Researcher: The target is the transcriptional repressor PaaX-like C-terminal domain-containing protein from Candidatus Shapirobacteria.

Target sequence: MRQEKFADEERLNDSILISSLGKDGTIGNQDLSDLLVNVYKLTDLNEKYKNYILTVKENKSTKEQLIFHYLNILGNDPQLPFPLLPEWWLGNTAFKHFYKISH

Starting binder, the first incumbent: MSYFEEVLYRYKAALKVLKELAKKKGIKNPKVSASLRSFQNALDDSDDDDDDDDDIQEFNYYHKKALKELLKQ

Co-folded model of the target and the binder:
Amino acid sequence: MRQEKFADEERLNDSILISSLGKDGTIGNQDLSDLLVNVYKLTDLNEKYKNYILTVKENKSTKEQLIFHYLNILGNDPQLPFPLLPEWWLGNTAFKHFYKISH
Amino acid sequence: MSYFEEVLYRYKAALKVLKELAKKKGIKNPKVSASLRSFQNALDDSDDDDDDDDDIQEFNYYHKKALKELLKQ
């Protein structure tokens, strides 16, 4: 049964939870968030969202360029539950800019 | 709004934009139309008691496929 949950990212989620339990017998959301940052390369992904937001604010790109820019980043986003994301996460802000530009 | 509903909302917004770009660019390629339809079907079918992780992986797959087909134009 756990093999169905061991699709690439789901398998890593189970492994992370097991590893987090080893510290003091409790898991805080921040501790799990820190571990997930390393496993899913969230810093790299967040840098892409940060660059998107900066590109939007420069106001030198066409609407189409900004739309494709965001959609490419979204294609690499594992879409982790919001409580598991770090406090510096920019994906939500990036989506707000995308929505405003495209709708 | 629950986590899944927010993710669904974001992919629905992405699909709407992909459709509008295809229309604006006058794209008539059946592969593009089929990829957009498949993405729409995945989003429409996801409202039931399905496993959220499987649904989100499916959304990502069809999002990337539709984007790729559109970019070939």

Every structure and every binding outcome discussed here is computed, not measured in a laboratory. Round 1 makes a single edit, R10N, in the binder's helix 1. What happens?

Modeller: R10N is expected to be a far weaker binder, so the incumbent stays as it is. In the incumbent, the binder's R10 lies against the target's F82, N92 and F95 and hydrogen-bonds to N92. With N10 the model cannot settle on a placement for the binder, so there are no new contacts to read. A likely reason is that asparagine is shorter and has no positive charge.

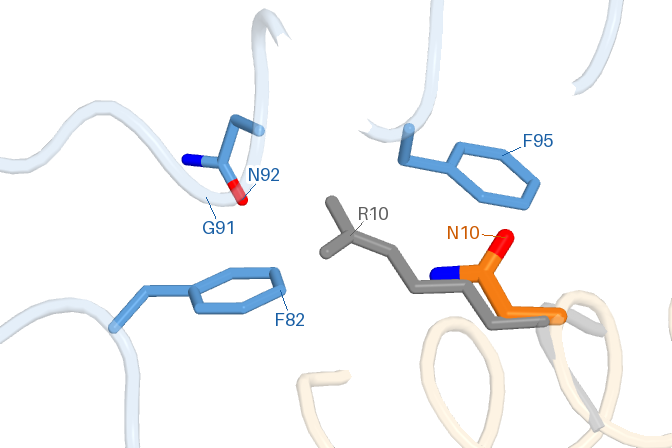
Close-up of R10N laid onto the earlier design's pose, with the old side chain gray, the new one orange and target residues F82, G91, N92 and F95 blue. Only one of the repeated predictions is pictured each time, with dashes for its possible hydrogen bonds; the description keeps to bonds found in a majority of the models.

Researcher: Round 2 combines three helix 1 edits, E6I/Y11M/V17H. How does the trio do?

Modeller: The modelled interface deteriorates badly, and none of the three is kept. The whole binder shifts on the target. E6 sits against the target's F82, while I6 meets F98 instead. Y11 rests on L74 and Q79, but M11 has no lasting contact. V17 packs among I67, F98 and S102, whereas H17 ends up by N76 and P78, hydrogen-bonding to the backbone of G75 and N76. Y9 also loses its hydrogen bond to the target's Y99. Putting a polar ring in place of a small hydrophobic side chain at position 17 may contribute, but the round can't separate the three edits.

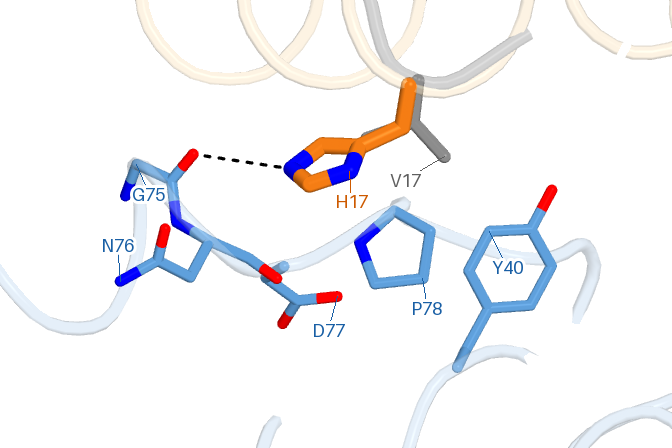
Close-up of V17H, with the old binder laid onto the new pose and target residues Y40, G75, N76, D77 and P78 drawn.

Researcher: Round 3 goes back to the incumbent and tries Y3F/A13S in helix 1 with N60T in helix 3. Does it hold?

Modeller: No, this combination is predicted to bind much worse. F3 still covers the target's Q79, L80 and P81, but the hydrogen bond from Y3 to the backbone of Q79 is gone, as expected when tyrosine loses its hydroxyl. S13 keeps F95 but not Y99. T60 only grazes G75 and D77, where N60 hydrogen-bonds to the backbone of G75. Two polar contacts vanish together, so the blame can't be divided.

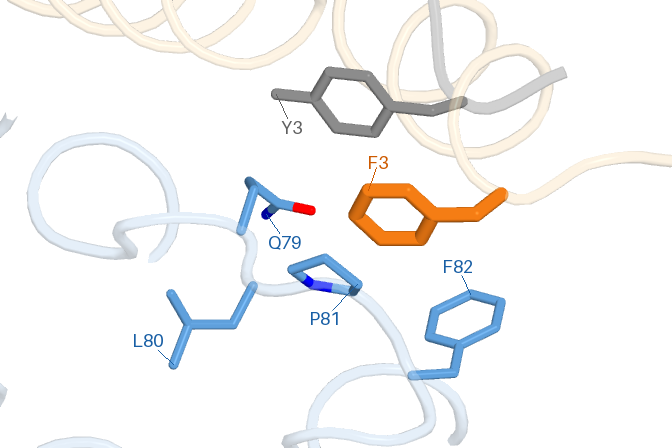
Close-up of Y3F, with target residues Q79, L80, P81 and F82 drawn.

Researcher: Round 4 is R10A/D53T/L71I, the last two in helix 3. What is the prediction?

Modeller: A large loss: the trio is predicted to be severely damaging, and the incumbent stands. R10 gives up its hydrogen bond to the target's N92 and its packing on F82, N92 and F95. The binder's L71 normally rests on the target's F68, while D53 has no steady contact to lose. The model finds no dependable pose for the variant. Alanine's lack of charge and reach at position 10 is a plausible factor, though L71I changes a contact residue too.

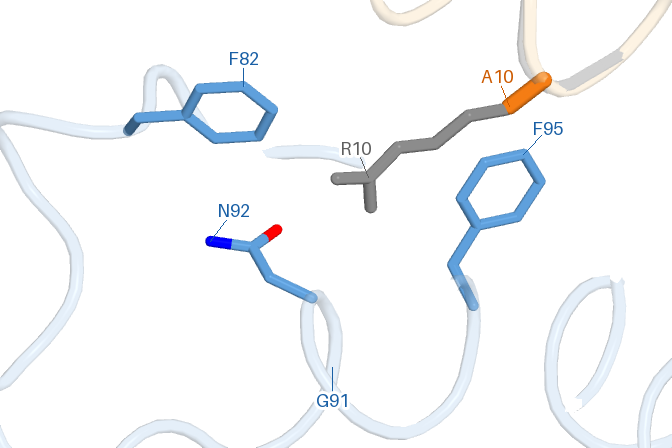
Close-up of R10A laid onto the earlier design's pose, with target residues F82, G91, N92 and F95 drawn.

Researcher: Round 5 pairs R10A with different partners: L18S in helix 1 and I56A in helix 3. And the result?

Modeller: This variant is also expected to be a far weaker binder. Besides R10's contacts, the edits trim L18, which packs on the target's L71, and I56, which packs on Q79. All three replacements are smaller, and the binder's position on the target is left unresolved. Lost side-chain surface may be the common thread, but no single edit can be held responsible.

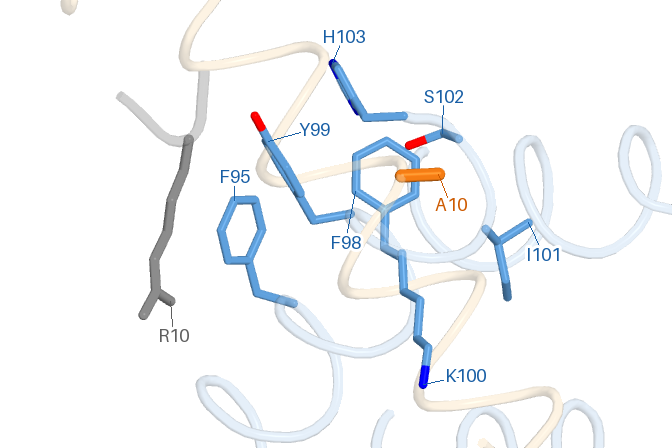
Close-up of R10A laid onto the earlier design's pose, with target residues F95, F98, Y99, K100, I101, S102 and H103 drawn.

Researcher: Round 6 is V17F alone, in helix 1. Does the larger hydrophobic side chain fit?

Modeller: V17F is predicted to be strongly damaging, and this time the edit stands alone. V17 nestles against the target's I67, F98 and S102. With F17 the model loses a reliable binding pose altogether. Phenylalanine is just as hydrophobic in character but much bulkier, so the likely problem is size.

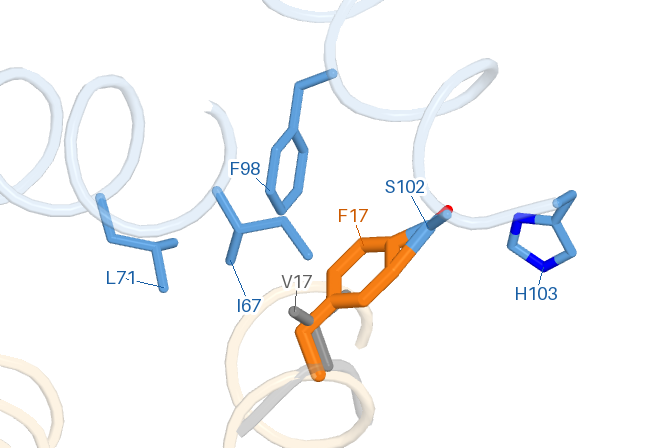
Close-up of V17F, with target residues I67, L71, F98, S102 and H103 drawn.

Researcher: Round 7 puts a charge at that position, in V17E/L18V, and adds Q57R in helix 3. What does the model say?

Modeller: It predicts much worse binding, so V17, L18 and Q57 all remain. V17 and L18 face hydrophobic target residues, I67 and F98 for the first and L71 for the second. Q57 makes only slight contact with the target's A7. No trustworthy placement emerges for the variant. A negative charge in V17's greasy surroundings is a reasonable suspect, though not an isolated one.

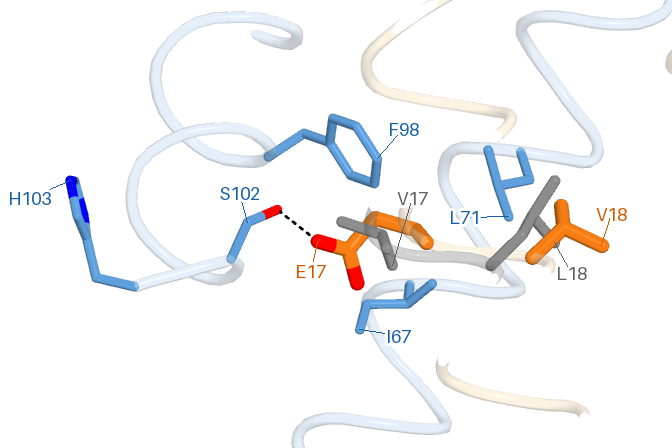
Close-up of V17E and L18V, with target residues I67, L71, F98, S102 and H103 drawn.

Researcher: Round 8 tries A14L/E20N in helix 1 with L67K in helix 3. How does it compare with the incumbent?

Modeller: Far worse, by prediction. The binder's L67 is the main contact at stake, packing on the target's F68, L71 and N72. A14 and E20 sit at the margins, A14 lightly touching L71, L74 and F98, and E20 lightly touching S102. The model can't place the edited binder with any certainty. Lysine's charge probably suits the mostly hydrophobic spot under L67 poorly, but the other two edits could matter as well.

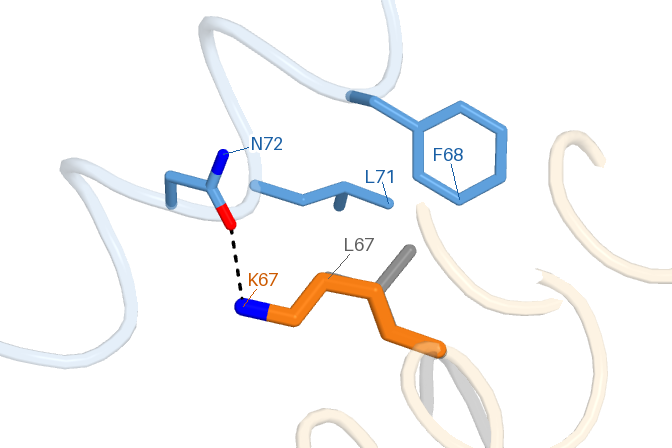
Close-up of L67K, with target residues F68, L71 and N72 drawn.

Researcher: Round 9 stays in helix 1 with Y9F/A14T/V17A. Does this one change the picture?

Modeller: The trio is predicted to be tolerated, with binding about level, so the incumbent is kept. F9 still packs on the target's F95 and Y99 without Y9's hydrogen bond to Y99. T14 makes firmer contact with L71, L74 and F98. A17 keeps F98 but lets go of I67 and S102, while the binder's L21 picks up E64 and I67. Gains and losses may roughly cancel. At position 17, a smaller hydrophobic residue is at least compatible with a stable pose.

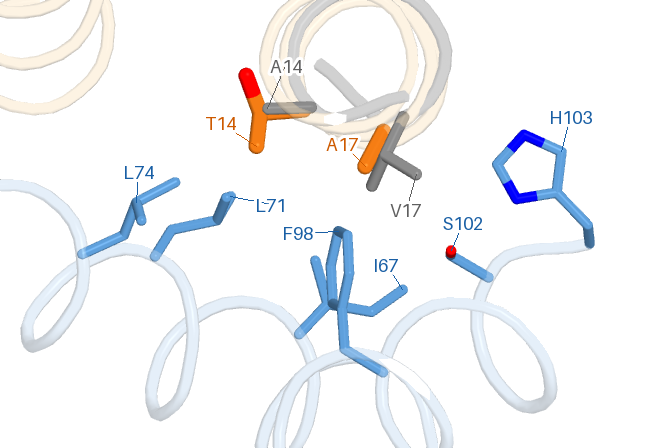
Close-up of V17A and A14T, with target residues I67, L71, L74, F98, S102 and H103 drawn.

Researcher: Round 10 is the single edit K64S, in helix 3. What becomes of it?

Modeller: K64S is expected to be a weaker binder, a plain loss rather than a collapse. The binder's K64 lies over the target's G75, and S64 just reaches it. The shorter side chain probably covers less of that glycine. K64 stays.

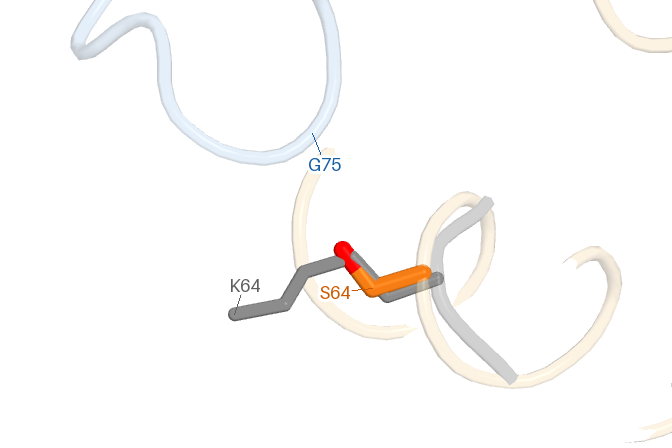
Close-up of K64S, with target residue G75 drawn.

Researcher: Round 11 returns to helix 1 with Y3F/A14G/V17L. Is it any better placed?

Modeller: It is predicted to bind much worse, and the incumbent is unchanged. Y3's hydrogen bond to the backbone of the target's Q79 is at risk once the hydroxyl goes, and V17's contacts with I67, F98 and S102 must now accommodate a larger leucine. The model offers no pose firm enough to show which matters, and A14G adds a further uncertainty.

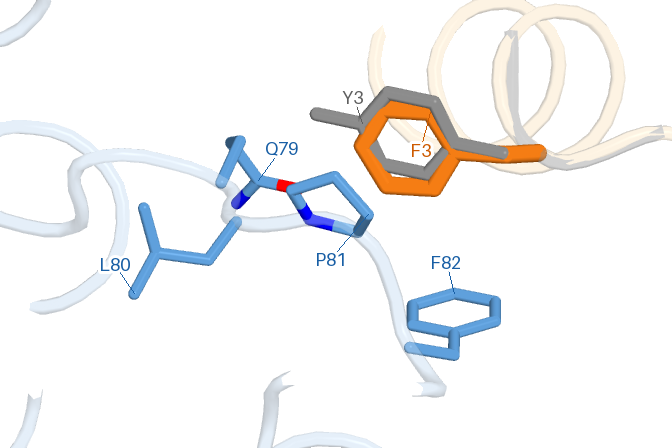
Close-up of Y3F laid onto the earlier design's pose, with target residues Q79, L80, P81 and F82 drawn.

Researcher: Round 12 edits position 3 by itself, Y3W. What does tryptophan do there?

Modeller: The modelled interface improves, and Y3W becomes the new incumbent. Y3 hydrogen-bonds to the backbone of Q79 and packs on Q79, L80 and P81 of the target. W3 hydrogen-bonds to the backbone of both Q79 and L80, and packs on L80, P81 and F82. The binder's K25 also comes to rest on F68. Tryptophan likely helps by offering a larger aromatic surface while keeping a polar group, which phenylalanine lacks.

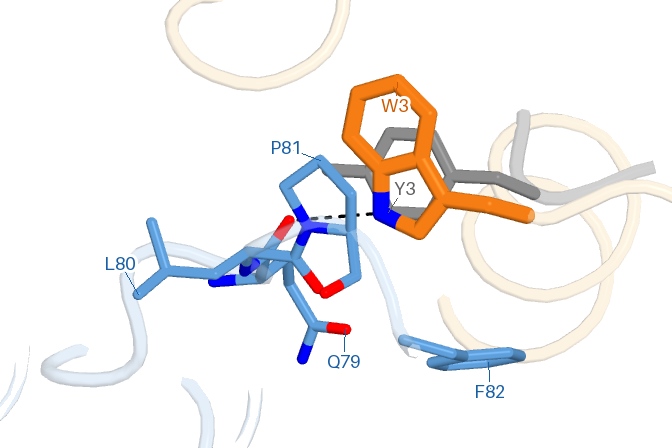
Close-up of Y3W, with target residues Q79, L80, P81 and F82 drawn.

Researcher: With W3 in place, round 13 tests Y9F/R10K in helix 1 and D53P in helix 3. Does the new incumbent give way?

Modeller: No, the variant is predicted to do about as well, not better. F9 keeps the target's F95 and Y99 but not the hydrogen bond to Y99. K10 still hydrogen-bonds to N92, adds one to Q79 and packs on F95. Position 53 touches nothing steadily before or after. Keeping the positive charge at position 10 may be why the pose survives here.

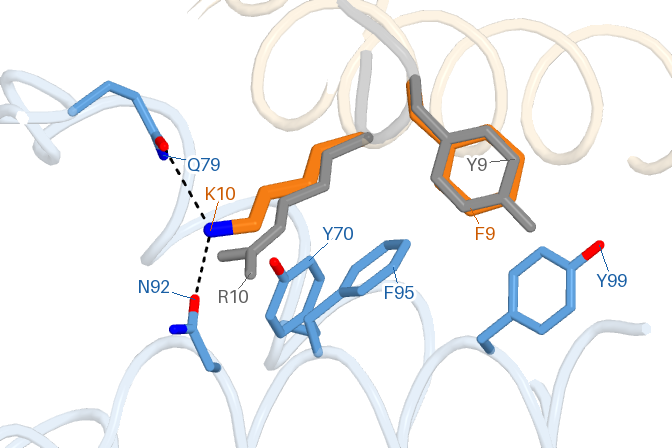
Close-up of R10K and Y9F, with the old binder laid onto the new pose and target residues Y70, Q79, N92, F95 and Y99 drawn.

Researcher: Round 14 has R10K again, now as R10K/Y11F/A13V, all in helix 1. Where does it land?

Modeller: Level with the incumbent, according to the prediction, so W3 remains the only edit carried forward. K10 swaps the target's N92 for a hydrogen bond to Q79 and packing on L74 and F95. F11 holds L74 and gains Q79, and V13 keeps F95 and Y99. N60 and H63 gain contacts with D77 and G75, but W3 loses its hydrogen bond to L80's backbone, and both W3 and E6 come away from F82. This looks like a trade rather than an advance.

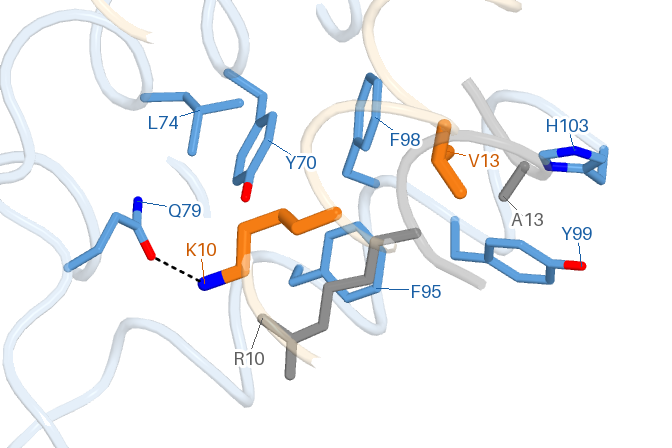
Close-up of R10K and A13V, with target residues Y70, L74, Q79, F95, F98, Y99 and H103 drawn.

Researcher: Round 15 is Y9N/Y11W in helix 1 with I56V in helix 3. What now?

Modeller: The modelled interface deteriorates sharply. In the incumbent, Y9 packs on the target's F95 and Y99 and hydrogen-bonds to Y99, Y11 packs on L74, and I56 packs on Q79. The variant yields no pose worth interpreting. Y9N removes an aromatic ring from an aromatic patch, which may hurt, but the other edits alter contact residues too.

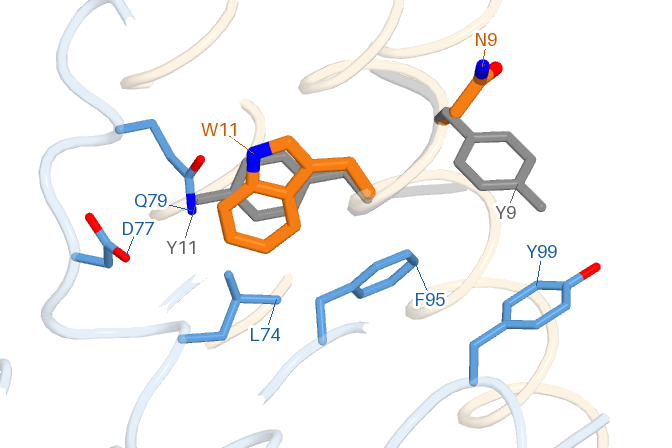
Close-up of Y11W and Y9N laid onto the earlier design's pose, with target residues L74, D77, Q79, F95 and Y99 drawn.

Researcher: Round 16 is L71F alone, in helix 3. Does the bigger side chain pay off?

Modeller: L71F is predicted to bind worse, by a plain margin. F71 keeps the target's F68 and even adds N72, while K25 loses its packing on F68. The contacts don't clearly account for the size of the drop, so leucine stays on the evidence of the outcome alone.

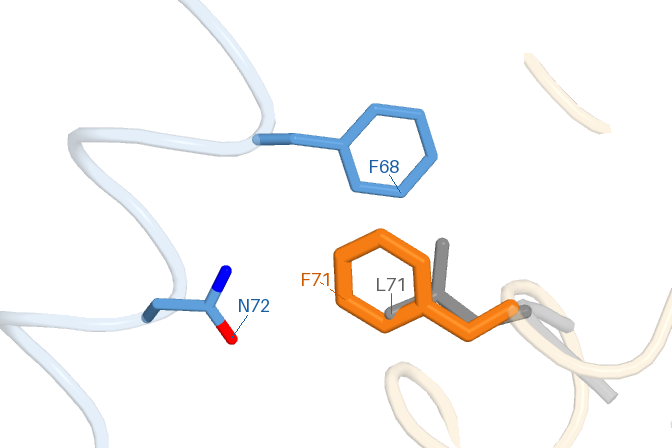
Close-up of L71F, with target residues F68 and N72 drawn.

Researcher: Round 17 makes another single edit in helix 3, H63F. How does that fare?

Modeller: H63F is predicted to be tolerated, with no real change, and isn't adopted. H63 hydrogen-bonds to the backbone of the target's L71 and packs on L71 and L74. F63 gives up the hydrogen bond, keeps both leucines and adds G75. K25 again loses F68. Extra hydrophobic contact may be offsetting the lost polar one.

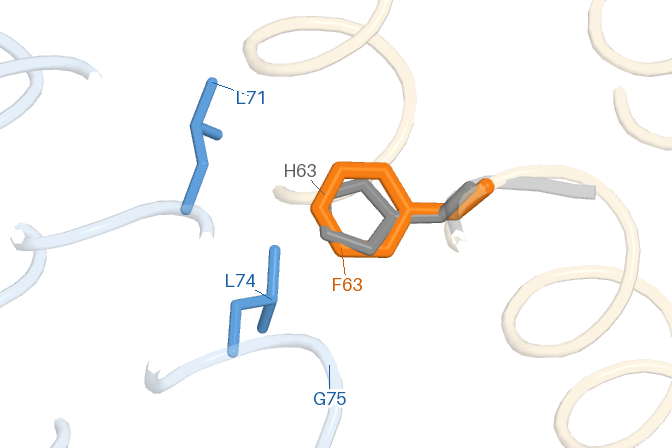
Close-up of H63F, with the old binder laid onto the new pose and target residues L71, L74 and G75 drawn.

Researcher: Round 18 combines H63F with K25R in helix 1 and D52A in helix 3. Does the company matter?

Modeller: It appears to: K25R/D52A/H63F is predicted to be advantageous, and all three join W3 in the incumbent. F63 makes the same contacts as in the previous round. R25 keeps both the salt bridge to the target's E64 and the packing on F68, and L21 gains E64. Position 52 has no steady contact in either version. Since H63F alone brings no gain, the benefit must depend on K25R, D52A or the combination, and the round doesn't say which.

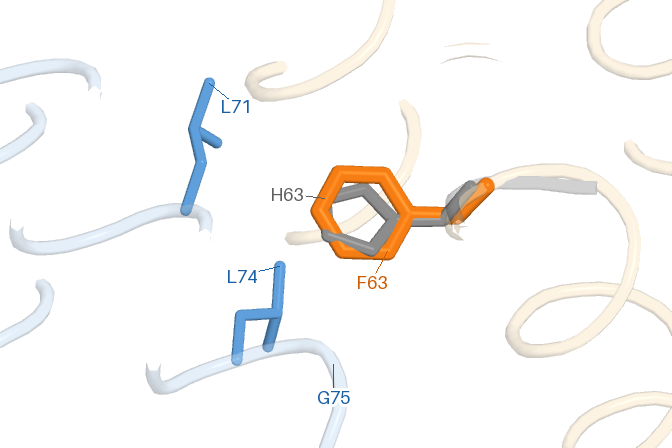
Close-up of H63F, with the old binder laid onto the new pose and target residues L71, L74 and G75 drawn.

Researcher: Round 19 is K64R, a single edit in helix 3 on that new incumbent. Is it an upgrade?

Modeller: K64R is predicted to bind about equally well, so K64 is retained. R64 still packs on the target's G75 and adds hydrogen bonds to G75's backbone and to N76. Those additions bring no predicted benefit, and the contacts don't explain why. Arginine does preserve lysine's length and charge, which fits its being tolerated.

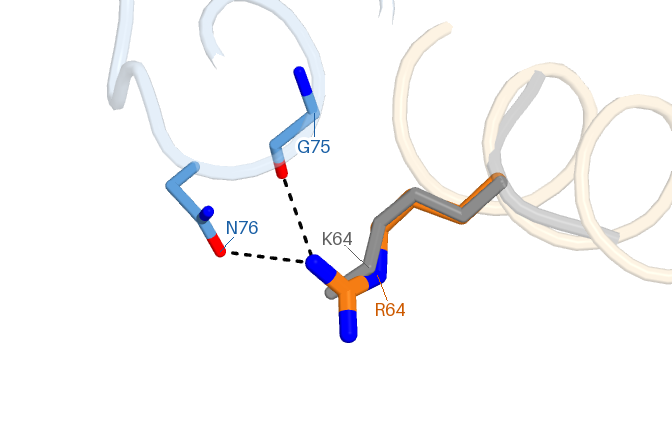
Close-up of K64R, with target residues G75 and N76 drawn.

Researcher: Which design finishes as the overall best?

Modeller: The incumbent from round 18, carrying Y3W/K25R/D52A/H63F. It is predicted to bind far better than the starting design.

Final binder sequence: MSWFEEVLYRYKAALKVLKELAKKRGIKNPKVSASLRSFQNALDDSDDDDDADDDIQEFNYYFKKALKELLKQ

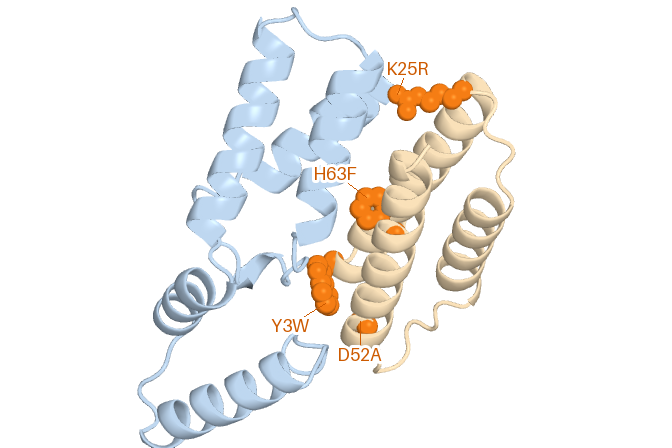
The whole final complex, with the target pale blue, the binder pale orange and the side chains that differ from the start shown as orange spheres.

Researcher: What, then, does this target want from a binder?

Modeller: The predictions favor two binder helices, 1 and 3, that cover the target's hydrophobic and aromatic residues and place polar or charged groups at a few points. At position 3 they favor tryptophan, which packs on L80, P81 and F82 and hydrogen-bonds to the backbone. Phenylalanine appears there only in combinations that fail. Position 10 seems to need a positive charge: arginine is the safe choice, lysine is tolerated in two combinations, and asparagine alone is severely damaging. Position 9 favors an aromatic ring against F95 and Y99, and phenylalanine is acceptable in combinations.

Position 17 calls for a small hydrophobic side chain beside I67 and F98. Valine is best supported and alanine is tolerated in company, whereas phenylalanine alone is ruinous and leucine, histidine and glutamate all sit in failed combinations. In helix 3, leucine is favored at 71 over phenylalanine, and L67 looks worth keeping hydrophobic, though its lysine edit is never isolated. Position 63 accepts histidine or phenylalanine. Position 64 wants a long, positively charged side chain over G75, so lysine or arginine, not serine. At position 25, a positive charge facing E64 suits the site, with arginine part of the best combination.

What to avoid, then, is bulk or charge at position 17, loss of positive charge at 10, and a short side chain at 64. More contacts are no guarantee either: L71F and K64R both add some without any predicted gain.